The DUF4250 domain-containing protein posed a problem of mixed chemistry. Its sequence is rich in acidic residues interspersed with aliphatic ones, and covering nonpolar surface in such a setting risks stripping water from carboxylates without giving them a new partner.

The target sequence: MMDLSNVRNFDSVILLGIVNEKLRLECDSLDELISTYEMDIEHLVGKLDVLGYQYDPLTNQFKAYAR

The starting binder, a 116-residue nanobody: EVQLVESGGGLVQAGGSLRLSCAASGSTSNLLLVGWYRQAPGKQRVVVASISDDGRTNYSNSVKGRFTISRDNAKNTVYLQMNSLKPEDTAVYYCWLLLRTGGFYWGQGTQVTVSS

Here is the predicted structure of the unmutated complex.
């Protein structure tokens, strides 16, 4: 549906919202998300880390982190 | 920090097999996910396979049934067994690793060339 394979083209806040929605509704894990949408994991994790978010496997969401 | 070294690439005829290894050194106690990318000349790198710290695996559709990812925790090594190789599998294969703390690491890659 939406082309997530080119992560660099997304605004980081918009990307966070899209990715967390997919993790909530469609994918049970980060690796499922990556394989399903053919995403570049390094760029995804890096871009959201700059925004101050990291993947939390307990909630299956990217969460704001302290520090 | 983690250092990753890939090995096992080479030239193989179509229909053949190769086994790639990725040796990790450094602090891997917080491992979340480890896997493989590949990048053919002039193309974007793509995910091939991944394995989580609890052993769950995922594969791209192009390699399902032909490739198998596995781990040997005692050796801190990840393997990619590649069977039924095709010319379109020709690429540089990169191992990558993601820690729970957000740390992401990748190696320099190993060339796989499949001749017809």
């Amino acid at each position: 549906m939406m082309d997530l394979s080119n992560v660099r083209n997304f605004d980081s806040v918009i990307l966070l919202g899209i990715v967390n929605e997919k993790l909530r509704l469609e994918c049970d894990s980060l690796d499922e998300l990556i394989s399903t949408y053919e995403m570049d994991i390094e760029h995804l994790v890096g871009k959201l880390d700059v925004l101050g978010y990291q993947y939390d496997p307990l909630t299956n969401q990217f969460k704001a982190y302290a520090r | 920090e983690v250092q990753l070294v890939e090995s096992g690439g080479g030239l193989v005829q179509a229909g053949g097999s190769l086994r790639l290894s990725c040796a990790a050194s450094g602090s891997t106690s917080n491992l979340l996910l480890v896997g493989w990318y590949r990048q053919a000349p002039g193309k974007q790198r793509v995910v091939v396979a991944s394995i989580s710290d609890d052993g769950r695996t995922n594969y791209s559709n192009s390699v399902k049934g032909r490739f198998t990812i596995s781990r040997d925790n005692a050796k801190n090594t990840v393997y990619l067994q590649m069977n039924s190789l095709k010319p379109e599998d020709t690429a540089v294969y990169y191992c990558w690793l993601l820690l729970r703390t957000g740390g992401f690491y990748w190696g320099q890659g190993t060339q796989v060339t499949v001749s017809s």

Numbering runs sequentially along each chain and follows no antibody scheme. Nothing here was measured: the structures and effects on binding were computed, and are best taken as plausible estimates. Each variant was made from the best design up to that point, called the parent.

## Variant 1: positions 32, 56 and 98

Judged against the starting design, the variant with L32→F, R56→L and L98→D had a looser predicted hold on the target. It put a ring in CDR1, removed a positive charge from CDR2 and added a negative one to CDR3. Neither it nor the parent could be placed reliably on the target, so no contacts explained the loss.

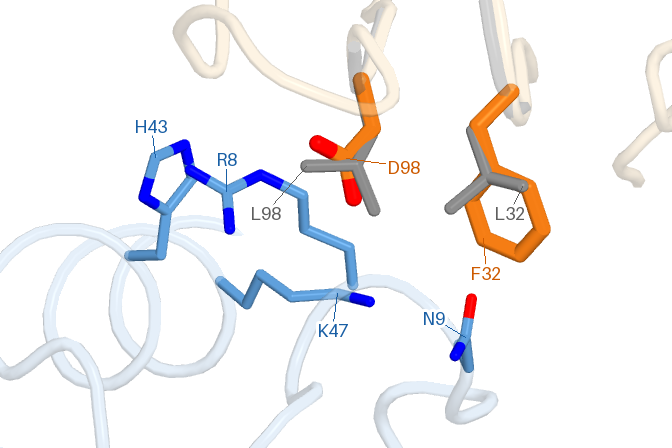
L32→F and L98→D near target R8, N9, H43 and K47, with the parent laid onto the variant's pose, old side chains in gray, new ones in orange and target residues in blue. Throughout, dashed lines are the polar contacts of just the one model drawn; the description keeps to bonds found in a majority of the models.

## Variant 2: positions 50 and 58

With S50→N and N58→L, modelled binding appeared diminished. Both replacements lay in CDR2, one enlarging a polar side chain and the other exchanging an amide for hydrocarbon. The binder's orientation remained uncertain, and the variant was dropped.

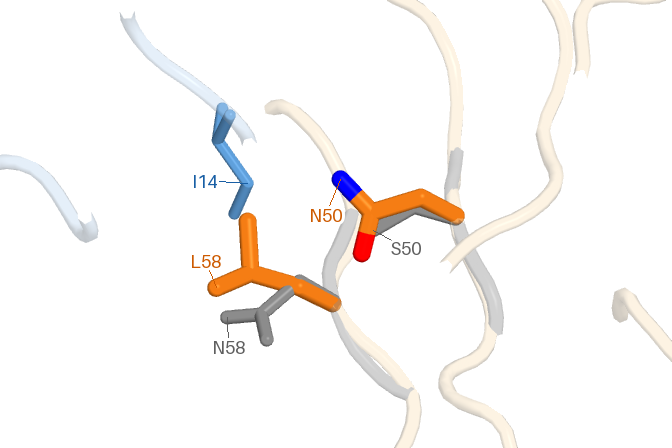
N58→L and S50→N with target I14, the parent laid onto the variant's pose.

## Variant 3: position 32

Here L32→W lowered predicted binding. As the only replacement, it showed that a bulky indole served this parent less well than leucine in CDR1, though there was no trustworthy geometry to say why.

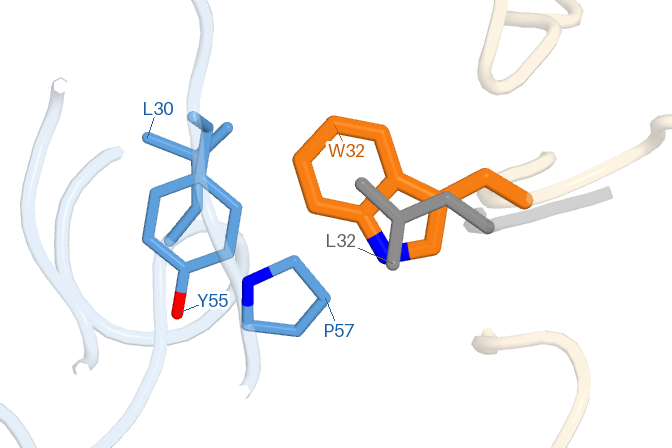
L32→W beside target L30, Y55 and P57.

## Variant 4: positions 32 and 56

The computed outcome of L32→Y with R56→G was a loss of engagement, again without a dependable pose. All three aromatics tried at binder position 32 had accompanied a decline, although removing the CDR2 arginine could equally have mattered here. The starting design remained the parent.

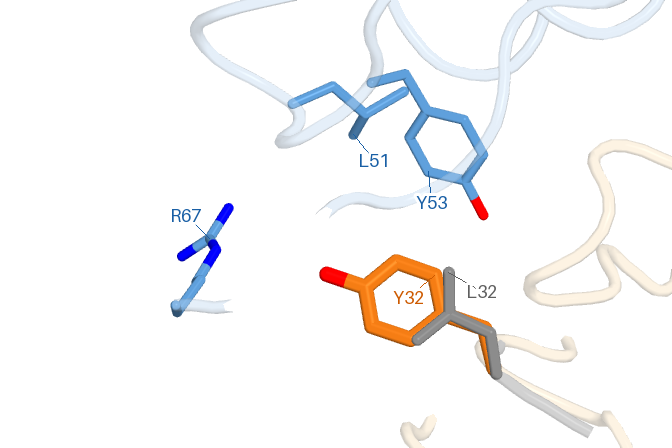
L32→Y near target L51, Y53 and R67, with the parent superposed on the variant's pose.

## Variant 5: position 34

V34→I was predicted to make the nanobody a better binder, and it was carried forward. The complex could now be read, yet the new CDR1 isoleucine made no consistent contact with the target. Its extra carbon may have adjusted the packing beneath the binder's loops, an indirect effect that the interface contacts could not confirm.

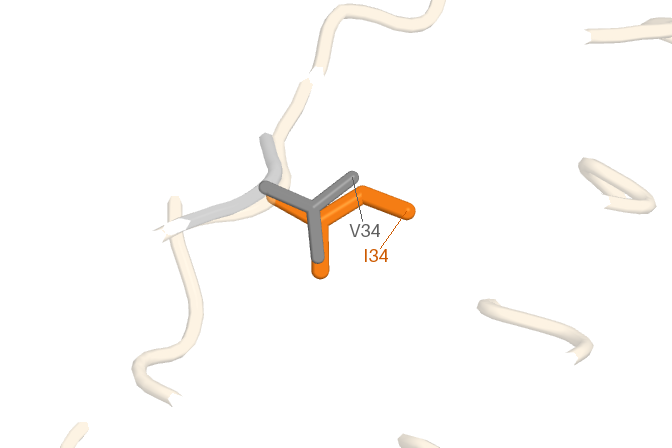
V34→I in the binder, with no target residue near enough to be drawn.

## Variant 6: positions 59 and 102

Compared with the parent, the variant carrying Y59→Q and G102→N had a far firmer predicted hold. In CDR3, the glycine had only grazed target V45 and Q54. The asparagine lay against target V45, D49 and Q54, and hydrogen-bonded to D49 and the backbone of Y53. An amide suits such a spot because it can satisfy both a carboxylate and a main-chain group without bringing a charge of its own.

In CDR2, the glutamine gave up the tyrosine's slight contact with target S35, and binder T101 lost a backbone hydrogen bond to target Q54. The new contacts made N102 the likelier source of the gain, but the replacements were not tested apart. Both passed into the new parent.

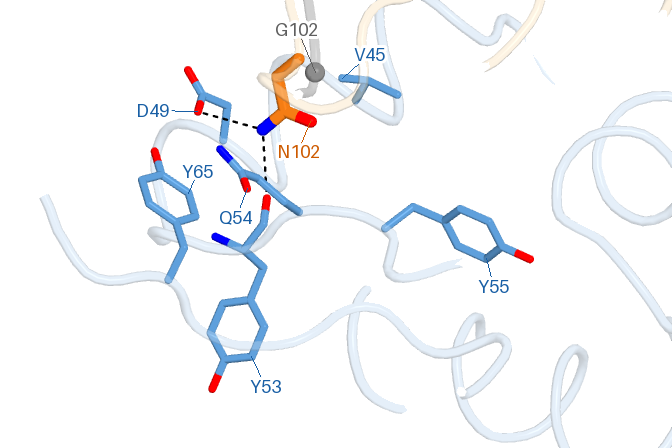
G102→N among target V45, D49, Y53, Q54, Y55 and Y65.

## Variant 7: positions 32, 33 and 50

In the presence of L32→I, L33→D and S50→D, computed binding appeared greatly diminished. In the parent, L32 rested on target Y55 and P57, while L33 lay against target D31 and S50 brushed it. The variant had no reliable placement. Two new carboxylates beside that aspartate would be expected to repel it, though the altered branching at position 32 may also have cost something.

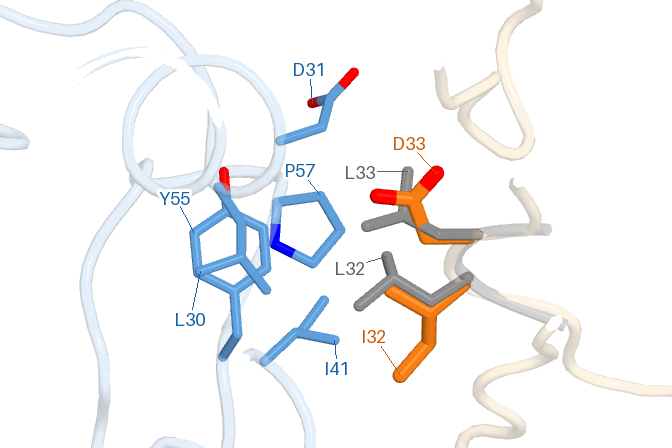
L32→I and L33→D near target L30, D31, I41, Y55 and P57, with the variant laid onto the parent's pose.

## Variant 8: positions 33, 98 and 104

Together, L33→S, L98→Q and F104→L lowered predicted binding sharply, and the pose became uncertain. In the parent's CDR3, L98 had covered target I41 and V45, and F104 had covered target I41 and E42, all on one helix. A polar amide and a smaller hydrophobe probably matched that patch poorly, while serine offered target D31 less surface than binder L33 had. Their shares of the loss could not be separated.

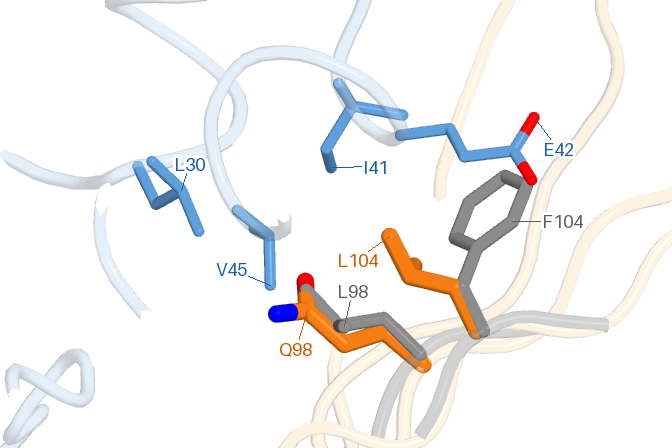
L98→Q and F104→L near target L30, I41, E42 and V45, with the variant superposed on the parent's pose.

## Variant 9: position 58

The modelled outcome of N58→S was essentially no change in engagement. The CDR2 asparagine had touched target D31 and hydrogen-bonded to target S35. Serine kept the D31 contact and bonded to that residue instead, while binder L33 gained contact with target L30. One hydrogen bond apparently stood in for another, and the parent was retained.

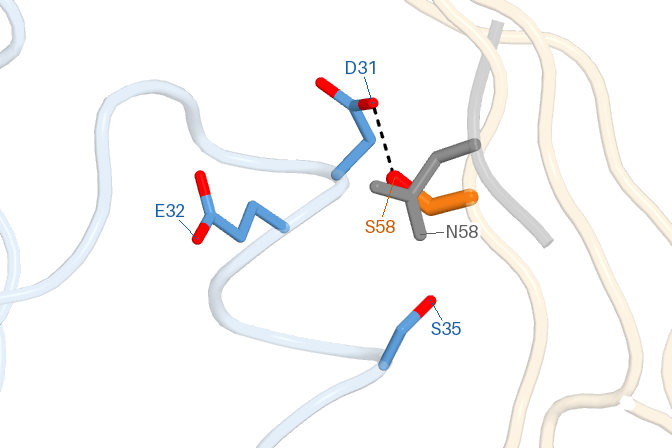
N58→S beside target D31, E32 and S35.

## Variant 10: positions 58, 100 and 101

Against the parent, N58→S, R100→K and T101→I were predicted to leave a far poorer binder, with no well-defined pose. Since the serine had been neutral alone, suspicion fell on the CDR3 pair or on the combination. Yet binder R100 had only skimmed target Q54 and P57, and T101 only Q54, so the contacts did not account for so large a loss. A change in the loop carrying N102 was one possibility.

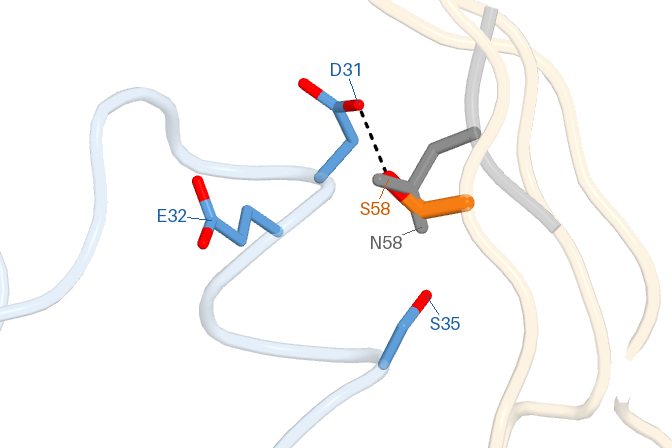
The N58→S replacement of this variant, with target D31, E32 and S35.

## Variant 11: positions 33, 99 and 103

With L33→F, L99→K and G103→R, the predicted grip on the target was firmer than the parent's. The CDR1 phenylalanine kept the leucine's contact with target D31 and also reached target L30. Elsewhere, binder V46 met target E38, S50 settled against target D31, and N58 hydrogen-bonded to that aspartate's backbone, while N102 lost its packing against target Q54.

Neither basic residue in CDR3 made a lasting contact, though both may have helped through longer-range attraction to an acidic protein. The credit belonged to the set, and all three were carried forward.

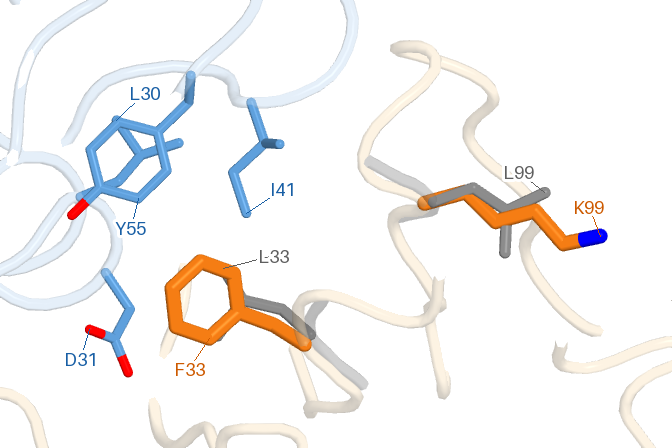
L33→F and L99→K, with target L30, D31, I41 and Y55.

## Variant 12: positions 33, 56 and 98

With F33→N, R56→L and L98→V, modelled binding appeared much weaker, and the binder could no longer be placed with confidence. The parent's R56 had formed a salt bridge with target D31 and a hydrogen bond to target S29, neither of which leucine can make. The variant also removed the ring lying on target L30 and D31 and shortened the side chain covering target V45. Several supports had probably failed together.

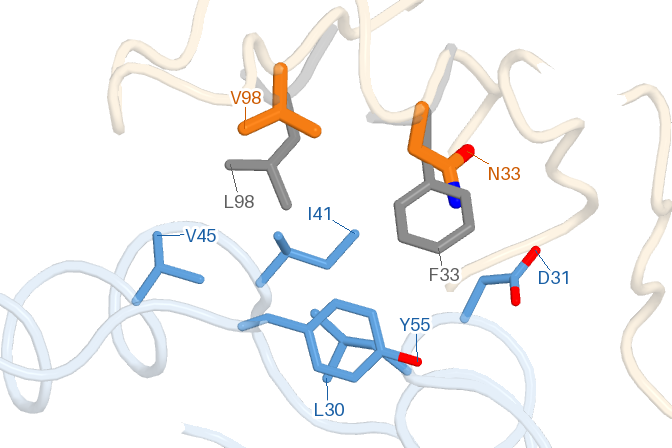
L98→V and F33→N near target L30, D31, I41, V45 and Y55, with the variant laid onto the parent's pose.

## Variant 13: positions 50 and 102

Here S50→I and N102→T cut predicted binding severely, leaving no dependable pose. Isoleucine lacked the hydroxyl that had suited binder S50 to hydrogen-bonding with target D31. Threonine, though polar, was branched and probably too short to bridge target D49 and the Y53 backbone as asparagine had. Either replacement could have dominated.

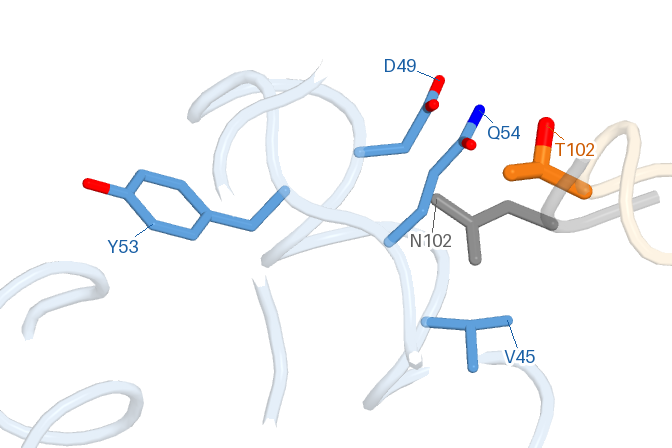
N102→T near target V45, D49, Y53 and Q54, with the variant superposed on the parent's pose.

## Variant 14: position 33

For F33→I, the computed result was a loss of engagement. Isoleucine still touched target L30 and D31, but the surrounding interface shifted. Binder V46 left target E38, S50 no longer packed against target D31, and N58 lost its bond to the D31 backbone while gaining contact with target E32. This single replacement suggested that the ring helped seat its neighbours in a way that a smaller, branched hydrophobe did not.

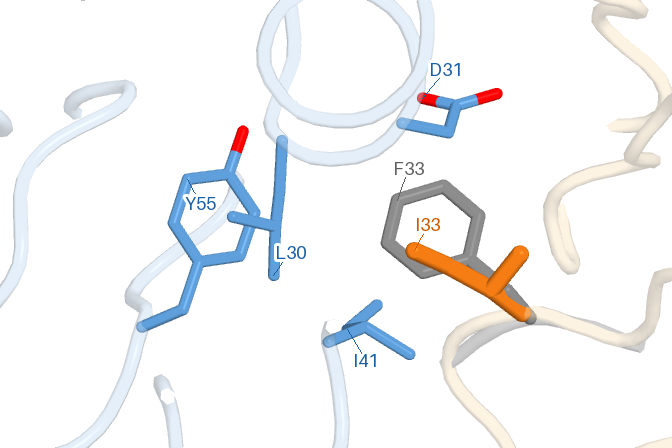
F33→I beside target L30, D31, I41 and Y55.

## Variant 15: positions 33 and 56

F33→M with R56→K was predicted to give a poorer binder than the parent. Methionine preserved the contacts with target L30 and D31, but lysine kept neither of the arginine's interactions with target S29 and D31, and binder V46 again parted from target E38. Positive charge alone seemed no substitute for the reach and geometry of a guanidinium, although losing the ring may have contributed.

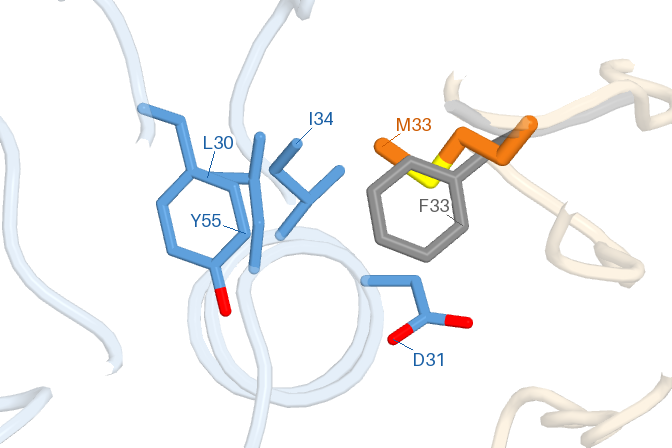
F33→M beside target L30, D31, I34 and Y55.

## Variant 16: positions 56 and 104

Judged against the parent, the variant with R56→P and F104→L had a looser modelled hold. Proline gave up the salt bridge to target D31 and the hydrogen bond to target S29, whereas leucine still covered target I41 and E42. Binder F33 gained contact with target Y55, and V46 lost target E38. The missing arginine was the readier explanation, but it was not isolated.

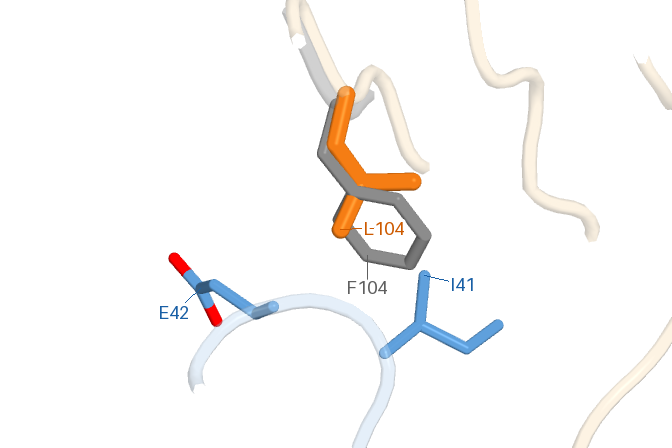
F104→L against target I41 and E42.

## The resulting design

The best design overall was variant 11, carrying L33→F, V34→I, Y59→Q, L99→K, G102→N and G103→R. It was predicted to bind far better than the start, with a confidently modelled interface.

Its sequence: EVQLVESGGGLVQAGGSLRLSCAASGSTSNLLFIGWYRQAPGKQRVVVASISDDGRTNQSNSVKGRFTISRDNAKNTVYLQMNSLKPEDTAVYYCWLLKRTNRFYWGQGTQVTVSS

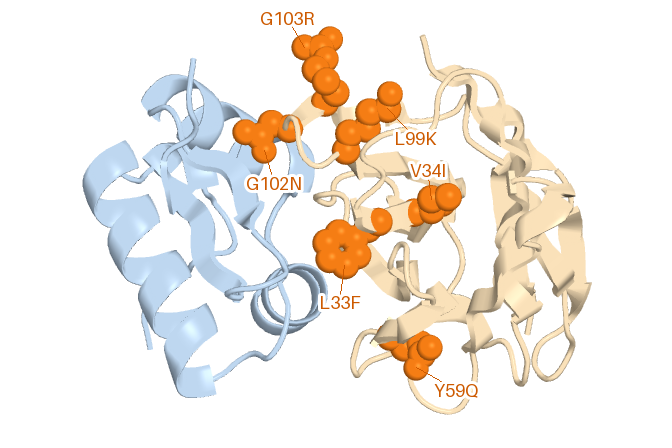
The whole final complex, with the target in pale blue, the binder in pale orange and the side chains that differ from the start as orange spheres.

## What this target wanted

The predictions favored polar partners around target D31: arginine at binder position 56, a small hydroxyl at 50, and asparagine or, in an earlier parent, serine at 58. Beside them, phenylalanine was preferred at 33, where it reached target L30. In CDR3, they favored asparagine at 102 to link target D49 and the Y53 backbone.

Hydrophobic binder residues supplied the packing, with W96, L98 and F104 over target I41 and V45, and L32 on target Y55 and P57. The binder's framework also took part, though it was never varied: R45 formed salt bridges with target D40 and E42, V46 met target E38, V47 covered target I34 and I41, and W106 lay against target E42.

The predictions disfavored variants that put acids beside target D31, removed binder R56, exchanged S50 and N102 for branched residues, or made position 98 polar or shorter. Most of those replacements came in groups, so the individual preferences remain inferences. Lack of contact was also a poor guide to importance: isoleucine at binder position 34 improved predicted binding without steadily touching the target, and the lightly engaged R100 and T101 appeared best left alone.